Biochemist: The residue that catches my eye on this target is an arginine that meets both an acid and an aromatic ring of the binder. The target is a GAF domain-containing protein from Cyanobacteriota, and the binder is a 94-residue minibinder.
Target sequence: MIPETVLPEVIENVFVANSKPQDVFAALLPAVCDVLHTNRCFLHLRNPRTRMYQNLCWRRSPEIPDTSTNGWEAEIEWEREDPMFAAALRAAPSIFVEDVELAGADVLNIDFERKYFGHRALIHAHLCQDGLLWAILQPCIFGHPRVWDEFDRSFIHQVLEKLKPFVLSYVRDAEVHKL
Starting binder sequence: SAEELRRLLDRLPPEARRRIFELMERVRRDAAAAPGGSGPDVEFAAFDALGAGLWEILREFGVEDRRLQLRILSAAQRLYNESDNFLEALAAVQ

Modelled complex:
């Protein structure tokens, strides 16, 4: 039996009050951080056919590394060094990492996490449609481990489902207009 | 629960347990005294201080059991979330 939690009102309001995908993304990231008590949340938006991507990032303070990109960029082959990204590309279930330093090498590459992200705990949430990865939502904590309980896991699942149509619309629309 | 946290803390050296009680008391006190009341930044600061402080204490006292560390962290954060006065809840199970 899977517990069904009601989405917090602050999250419901993100999806109700905003019609444009960009506005949804901008409002969602800090709201996720407020609900989960996390330092940063970023959204890796991607076209699975072209491998063009864009990162949007909200951080609680400026000393936290910014993962945002300046527009759309081509993905490099991160999956060769990053087991979590490789799993995401395979449309595997979302990954909940309670302590980066204690996770096994089959889950993540600790040197990669230290070099590019710096976080200690994270959720690697996979937004997939028809076996294809369209986005990764990644809230995280710096400095100490974090236990992701049943509420946190249910919350992420529900957020991904609500977010999906906006991500699909945004990515597909971006491809059309980049002509 | 307070009972679960108490049982986990009983597996630690007494000084580590005392440090953890002092940490939890300090976190609640600082949150209550925060300018602006109880906004999301205050809630984050409390959660972060609890997590960081517990991690530091457990490492200082050589608690290497990964499962025990995570269970203590989880129980403390849950109790903080679920109780208006977790110090009273902890005292009630002593």
């Amino acid at each position: 039996m899977i517990p069904e939690t009601v989405l917090p009102e602050v999250i419901e309001n993100v999806f109700v009050a905003n019609s444009k995908p960009q506005d949804v993304f901008a409002a969602l990231l800090p709201a996720v951080c407020d609900v989960l008590h996390t330092n940063r949340c970023f959204l890796h938006l991607r076209n699975p056919r072209t491998r063009m991507y864009q990162n949007l990032c909200w951080r609680r303070s400026p000393e936290i590394p910014d993962t945002s990109t300046n527009g759309w960029e081509a993905e490099i082959e991160w999956e060769r060094e990053d087991p979590m990204f490789a799993a995401a590309l395979r449309a595997a279930p979302s990954i909940f990492v309670e302590d980066v330093e204690l996770a096994g090498a089959d889950v993540l590459n600790i040197d990669f996490e230290r070099k590019y992200f710096g976080h200690r705990a994270l959720i690697h949430a996979h937004l997939c449609q028809d076996g294809l990865l369209w986005a990764i939502l990644q809230p995280c904590i710096f400095g100490h481990p974090r236990v992701w309980d049943e509420f946190d896991r249910s919350f992420i699942h529900q957020v991904l489902e609500k977010l999906k149509p906006f991500v699909l619309s945004y990515v597909r629309d971006a491809e059309v207009h980049k002509l | 629960s307070a009972e679960e946290l108490r049982r986990l803390l009983d597996r630690l050296p007494p000084e580590a347990r005392r440090r953890i009680f002092e940490l939890m008391e300090r976190v609640r006190r600082d949150a209550a005294a925060a300018p602006g009341g109880s906004g999301p930044d205050v809630e984050f600061a409390a959660f972060d201080a609890l997590g960081a402080g517990l991690w530091e204490i457990l490492r200082e006292f050589g608690v290497e059991d990964r499962r025990l560390q995570l269970r203590i962290l989880s129980a403390a954060q849950r109790l903080y979330n679920e109780s208006d006065n977790f110090l009273e809840a902890l005292a009630a199970v002593q």
Where does that arginine sit in the interface?

Structural biologist: It is the target's R60. Binder D41 forms a salt bridge with it, and binder F44 packs against it as well as against target H37, T38 and N39. Both binder residues are on helix 3, as are P40, F47, D48 and W55, while helix 4 supplies R66, L73 and S74. Every structure and every verdict on binding here comes from computation; nothing has been measured.

Biochemist: Start with F44Y/N81Q. F44 is on helix 3 and N81 on helix 4. What happens?

Structural biologist: Predicted binding is reduced, so the parent sequence stays. Y44 keeps all of F44's contacts and adds a hydrogen bond to target N39, while Q81 packs on H37, which N81 only grazed. Elsewhere, W55 loses H144, and R78 gains a salt bridge with D152 but comes near the like-charged R146. That crowding of positive charge may contribute, but the pair doesn't show which mutation matters.

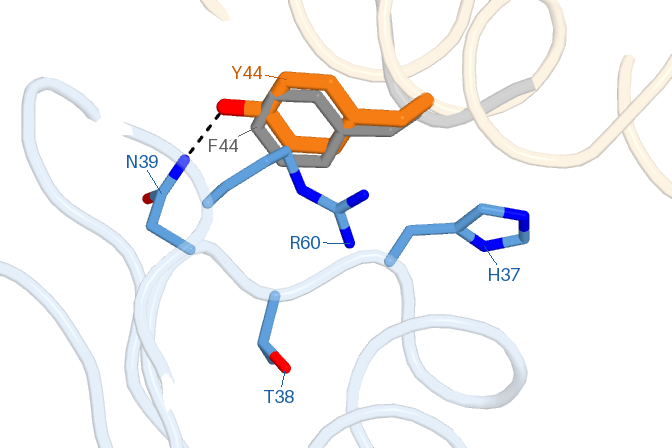
F44Y from the F44Y/N81Q variant, with the old side chain in gray, the new one in orange and target residues H37, T38, N39 and R60 in blue. The close-ups each come from a single predicted structure, whose polar contacts are dashed; some don't hold up in repeat predictions, and the text doesn't count them.

Biochemist: P40 packs on target D34 from helix 3. What does P40K do?

Structural biologist: It is predicted to be damaging, and the parent sequence is kept. A lysine could in principle attract the acidic D34, yet K40 makes no steady contact with the target. D41 also loses its salt bridge with R60, F44 loses N39 and L73 loses P145; Q77 picking up R146 is the one gain. The likeliest reading is that losing proline's compact, nonpolar contact isn't repaid by the new charge.

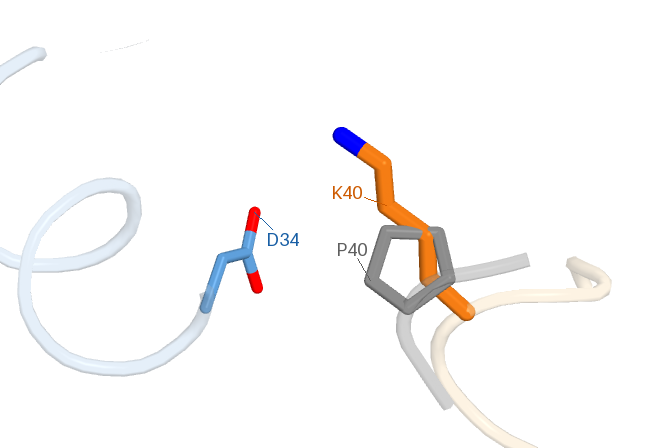
P40K, shown with target residue D34.

Biochemist: Now F44Y by itself, on the same parent sequence.

Structural biologist: The modelled interaction gets weaker, so F44 remains. Y44 still packs on H37 and R60 and gains a hydrogen bond to N39, but its packing on T38 and N39 is gone. Perhaps the added polar hydroxyl suits this spot less well than a plain nonpolar ring.

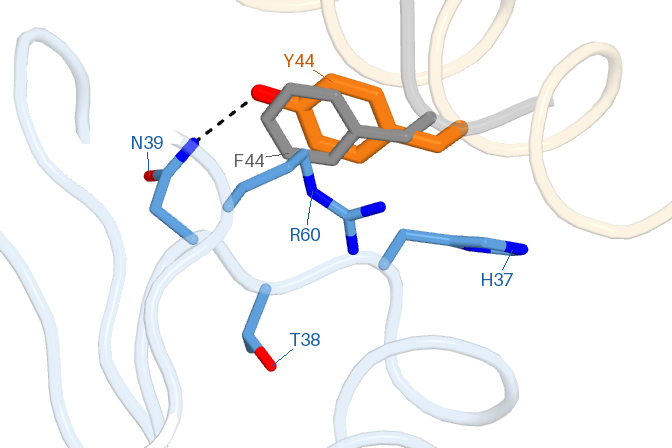
F44Y as a single mutation, shown with target residues H37, T38, N39 and R60.

Biochemist: R78 lies on helix 4, near the target's D149. What about R78Y?

Structural biologist: Predicted binding is unchanged, and the parent sequence carries on as it was. R78 has just a marginal contact with D149, and Y78 has no steady one, so there is probably little to lose.

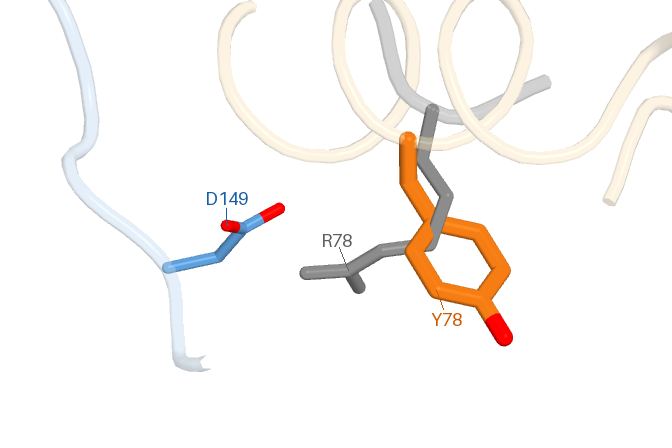
R78Y, shown with target residue D149.

Biochemist: And N81S, further along helix 4?

Structural biologist: It is predicted to be tolerated, with no gain to carry forward. N81 makes slight contact with H37 and the smaller S81 makes none that lasts, which suggests that this side chain contributes little.

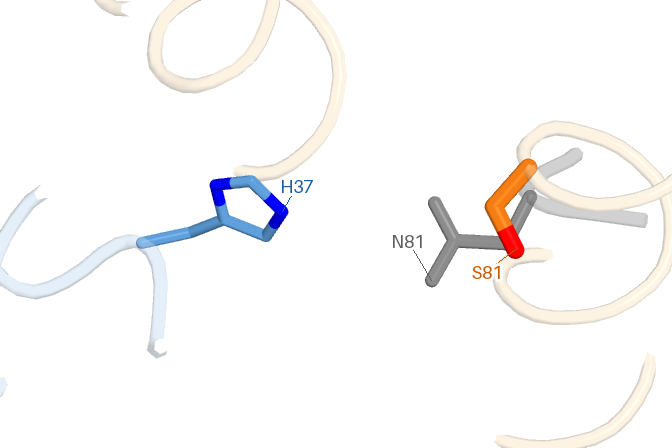
N81S, shown with target residue H37.

Biochemist: Consider F44Y/A52E, which places both mutations on helix 3.

Structural biologist: Predicted affinity falls, and the parent sequence stays. Y44 keeps the packing of F44 and adds the N39 hydrogen bond. Position 52 stays at the edge of H144 with either residue, E43 gains H37, and W55 loses H144. F44Y is unfavorable alone, so it may account for the result, but the effect of A52E is not isolated.

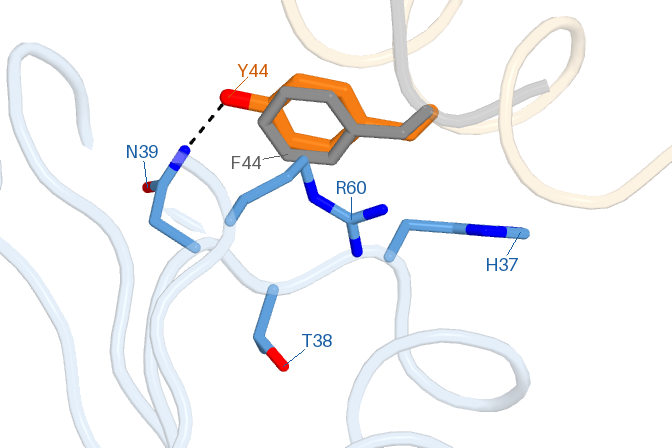
F44Y from the F44Y/A52E variant, shown with target residues H37, T38, N39 and R60.

Biochemist: W55 packs on target R120, H144 and P145. What does W55E/R78H do?

Structural biologist: Predicted binding is improved, and this variant becomes the parent sequence. E55 trades the broad aromatic surface for a salt bridge with R120, although it also sits near the like-charged D99. H78 forms a hydrogen bond with D149. Pairing an acid with R120 is a plausible source of the gain, but the two mutations aren't separated.

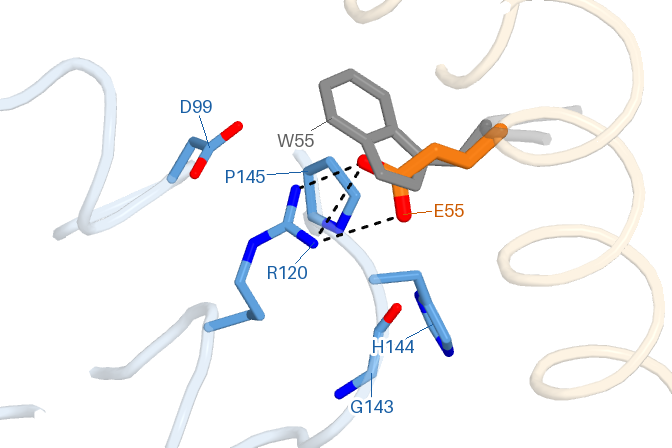
W55E from the W55E/R78H variant, shown with target residues D99, R120, G143, H144 and P145.

Biochemist: On that new parent sequence, R66 of helix 4 reaches target D99, E101 and L102. Does R66K matter?

Structural biologist: Predicted binding is stronger, and K66 is carried forward. That is surprising on charge grounds: R66 has salt bridges with D99 and E101, and K66 keeps only the packing on L102, still near the like-charged R120. Around it, L70 gains E98 and L102 but loses P145, L73 gains V147, and E55 is no longer close to D99. The extra leucine packing may help, though the contacts don't settle it.

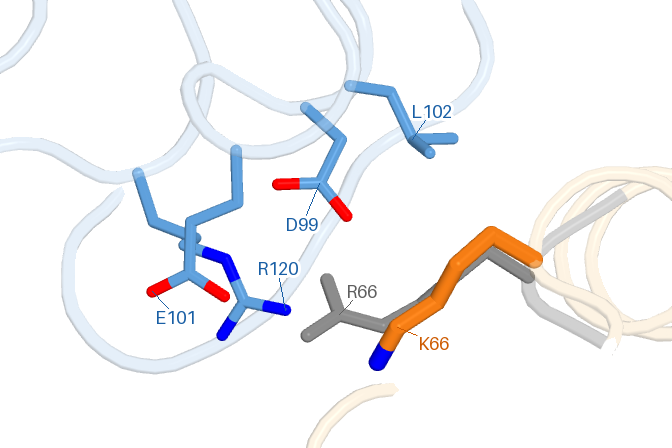
R66K, shown with target residues D99, E101, L102 and R120.

Biochemist: Next is E43L/E55R on helix 3. E43 lies at the margin of H37, and E55 is paired with R120.

Structural biologist: It is predicted to be severely damaging, so the parent sequence stays. The model no longer places the binder with confidence, which leaves no new contacts to interpret. R55 would put a positive charge where E55 met the positive R120, a likely source of repulsion. Still, E43L could share the blame.

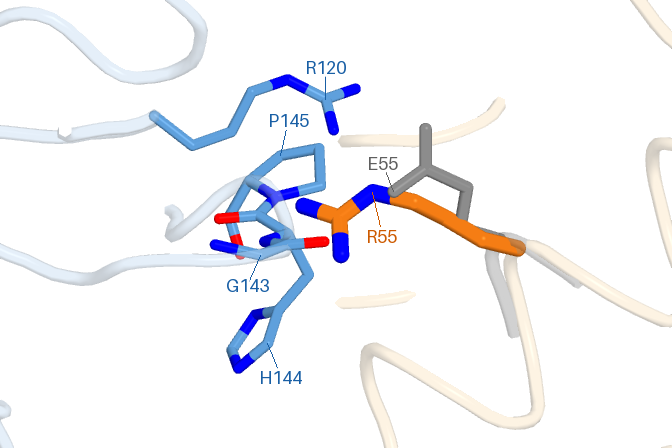
E55R from the E43L/E55R variant, laid onto the earlier design's pose with target residues R120, G143, H144 and P145.

Biochemist: D48 forms a hydrogen bond with H144. What if D48N removes the charge but keeps a similar size?

Structural biologist: Predicted binding is reduced, and D48 is retained. N48 keeps the hydrogen bond to H144, and L70 even gains P145, so the contact list doesn't explain the loss. The negative charge itself may be favorable beside a histidine, which can carry some positive charge.

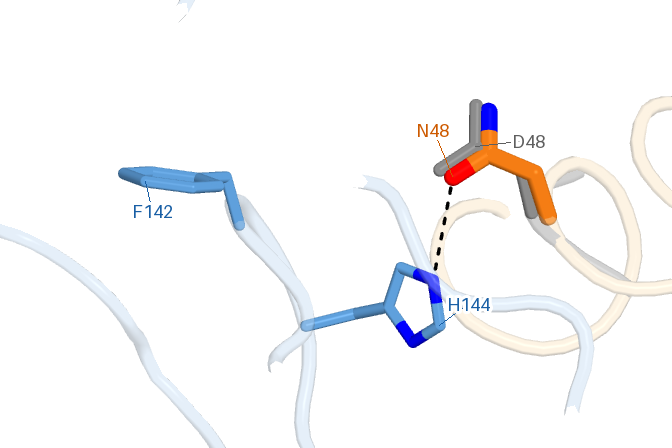
D48N, shown with target residues F142 and H144.

Biochemist: F47 packs on H37 from the same helix. How does F47H fare?

Structural biologist: It is predicted to be advantageous, and H47 joins the parent sequence. The packing on H37 survives the change, while E55 returns to the neighborhood of D99, which shouldn't help. A more polar aromatic ring may suit this place, but the contacts give no clear reason.

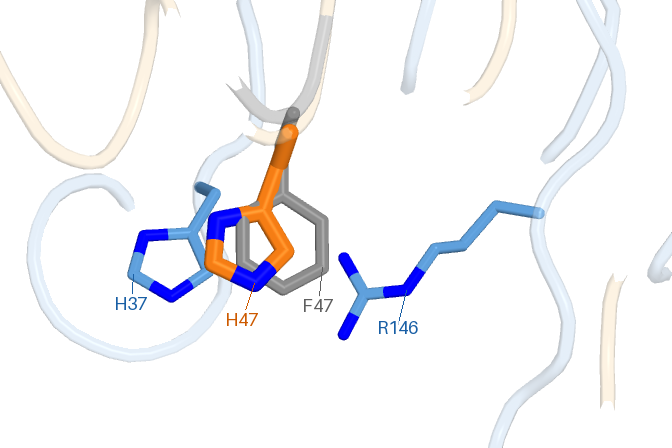
F47H, shown with target residues H37 and R146.

Biochemist: Then D48Y/S74L, where D48 meets H144 and S74 packs on V147 from helix 4.

Structural biologist: The modelled interaction gets far weaker, and the parent sequence is kept. Again there is no trustworthy placement of the binder, so neither new side chain has readable contacts. Y48 is much bulkier than D48 and lacks its charge, which may be a poor match near H144; L74 also adds bulk, and the pair can't be divided.

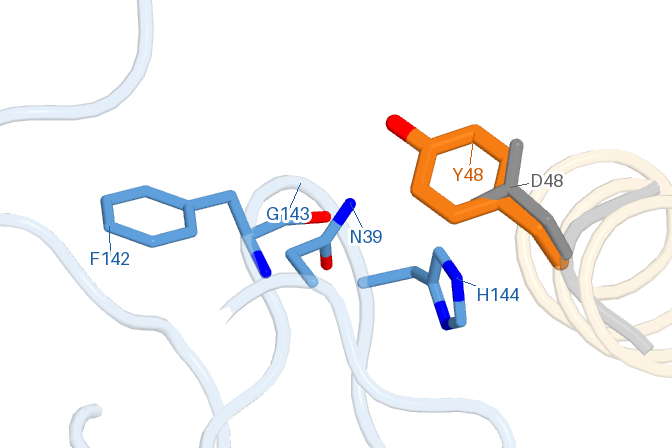
D48Y from the D48Y/S74L variant, laid onto the earlier design's pose with target residues N39, F142, G143 and H144.

Biochemist: What about F44Y/K66E, one mutation on each helix?

Structural biologist: Predicted affinity falls, and neither mutation is kept. Y44 loses T38 and N39 packing while gaining the N39 hydrogen bond, as it does alone in the starting design. E66 still packs on L102 and relieves the like charge near R120, but it puts an acid in the region of D99 and E101. F44Y may be enough to explain the loss, leaving K66E unresolved.

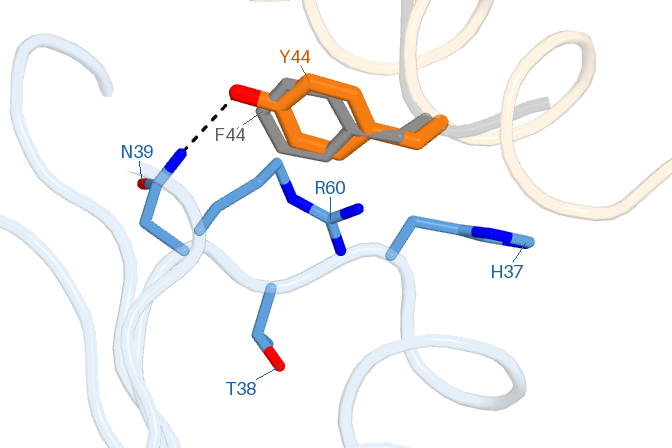
F44Y from the F44Y/K66E variant, shown with target residues H37, T38, N39 and R60.

Biochemist: Stay on helix 4 with S74G/E82R. S74 packs on V147, and E82 has no steady contact.

Structural biologist: Predicted binding is improved, and both mutations enter the parent sequence. G74 gives up most of the contact with V147, but R82 forms a salt bridge with D149 and packs on F151. Opposite charges at D149 are a reasonable explanation, though S74G isn't tested separately.

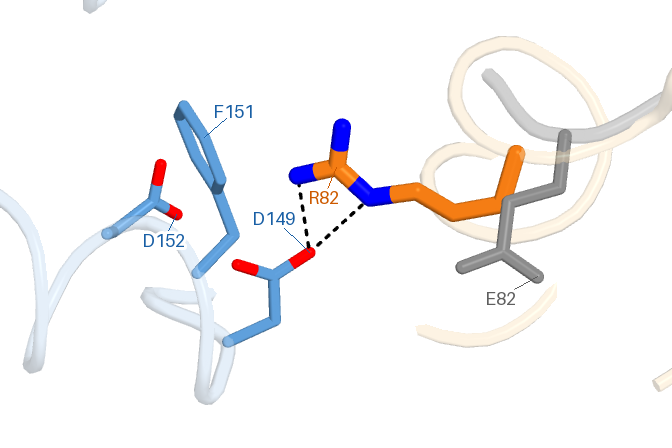
E82R from the S74G/E82R variant, shown with target residues D149, F151 and D152.

Biochemist: R67 sits on helix 4 at the edge of L102. What does R67Q change?

Structural biologist: Predicted binding is essentially the same, so the parent sequence is left alone. R67's slight contact with L102 disappears in Q67, which suggests the arginine was adding little.

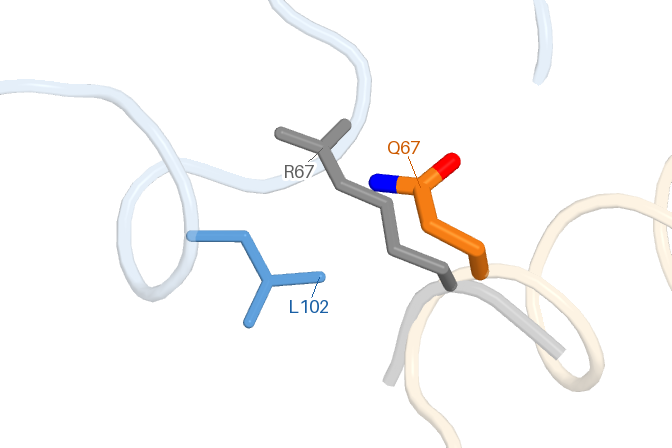
R67Q, shown with target residue L102.

Biochemist: And F44M/R67F?

Structural biologist: It is predicted to be tolerated, with no improvement to adopt. M44 keeps H37, T38 and R60 but loses N39, and F67 has no steady contact. L70 loses L102, while Q77 gains R146 and a hydrogen bond to the backbone of P145, and H78 gains one to D149. Methionine is also nonpolar, which may be why it does no visible harm, unless the two mutations offset each other.

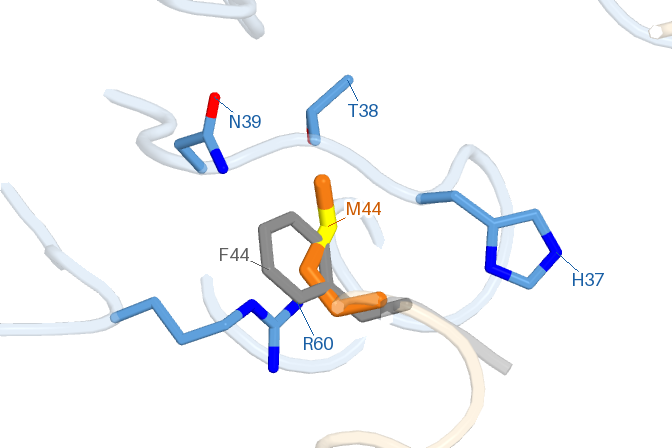
F44M from the F44M/R67F variant, shown with target residues H37, T38, N39 and R60.

Biochemist: Which design stands at the end?

Structural biologist: The S74G/E82R variant, which also carries F47H, W55E, R66K and R78H. Its predicted binding is far stronger than the starting design's, and its modelled interface is confident.
Final binder sequence: SAEELRRLLDRLPPEARRRIFELMERVRRDAAAAPGGSGPDVEFAAHDALGAGLEEILREFGVEDKRLQLRILGAAQHLYNRSDNFLEALAAVQ

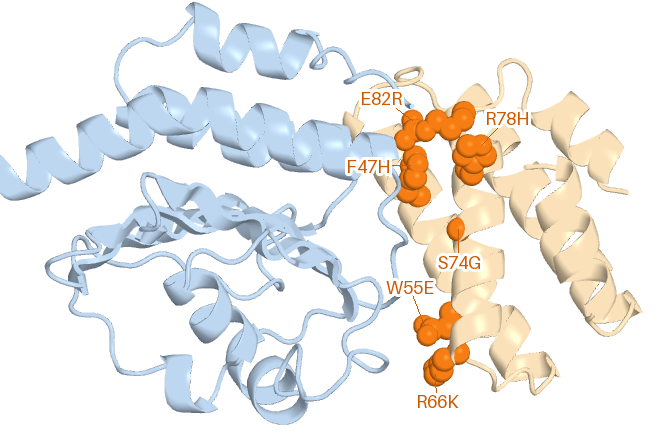
The whole final complex, with the target in pale blue, the binder in pale orange and the side chains that differ from the start as orange spheres.

Biochemist: So what does this target want from a binder?

Structural biologist: The predictions favor a nonpolar side chain at 44, against H37, T38, N39 and R60. Phenylalanine serves well, methionine looks acceptable in a pair, and tyrosine is best avoided. Keep P40 beside D34, and keep an acid at 48 by H144, since even the close mimic asparagine is predicted to be worse.

At 55, an acid suits R120; a positive charge there is a risk, though it was tried only alongside E43L. Position 82 appears to want a positive charge for D149, with F151 close by. Lysine is favored over arginine at 66 and histidine over phenylalanine at 47, for reasons the contacts leave open.

L70 and L73 supply nonpolar packing around E98, L102, P145 and V147, and D41 pairs with R60; none of these three was varied directly. Positions 67, 78 and 81 look permissive, so they are better places to adjust other properties than to seek affinity.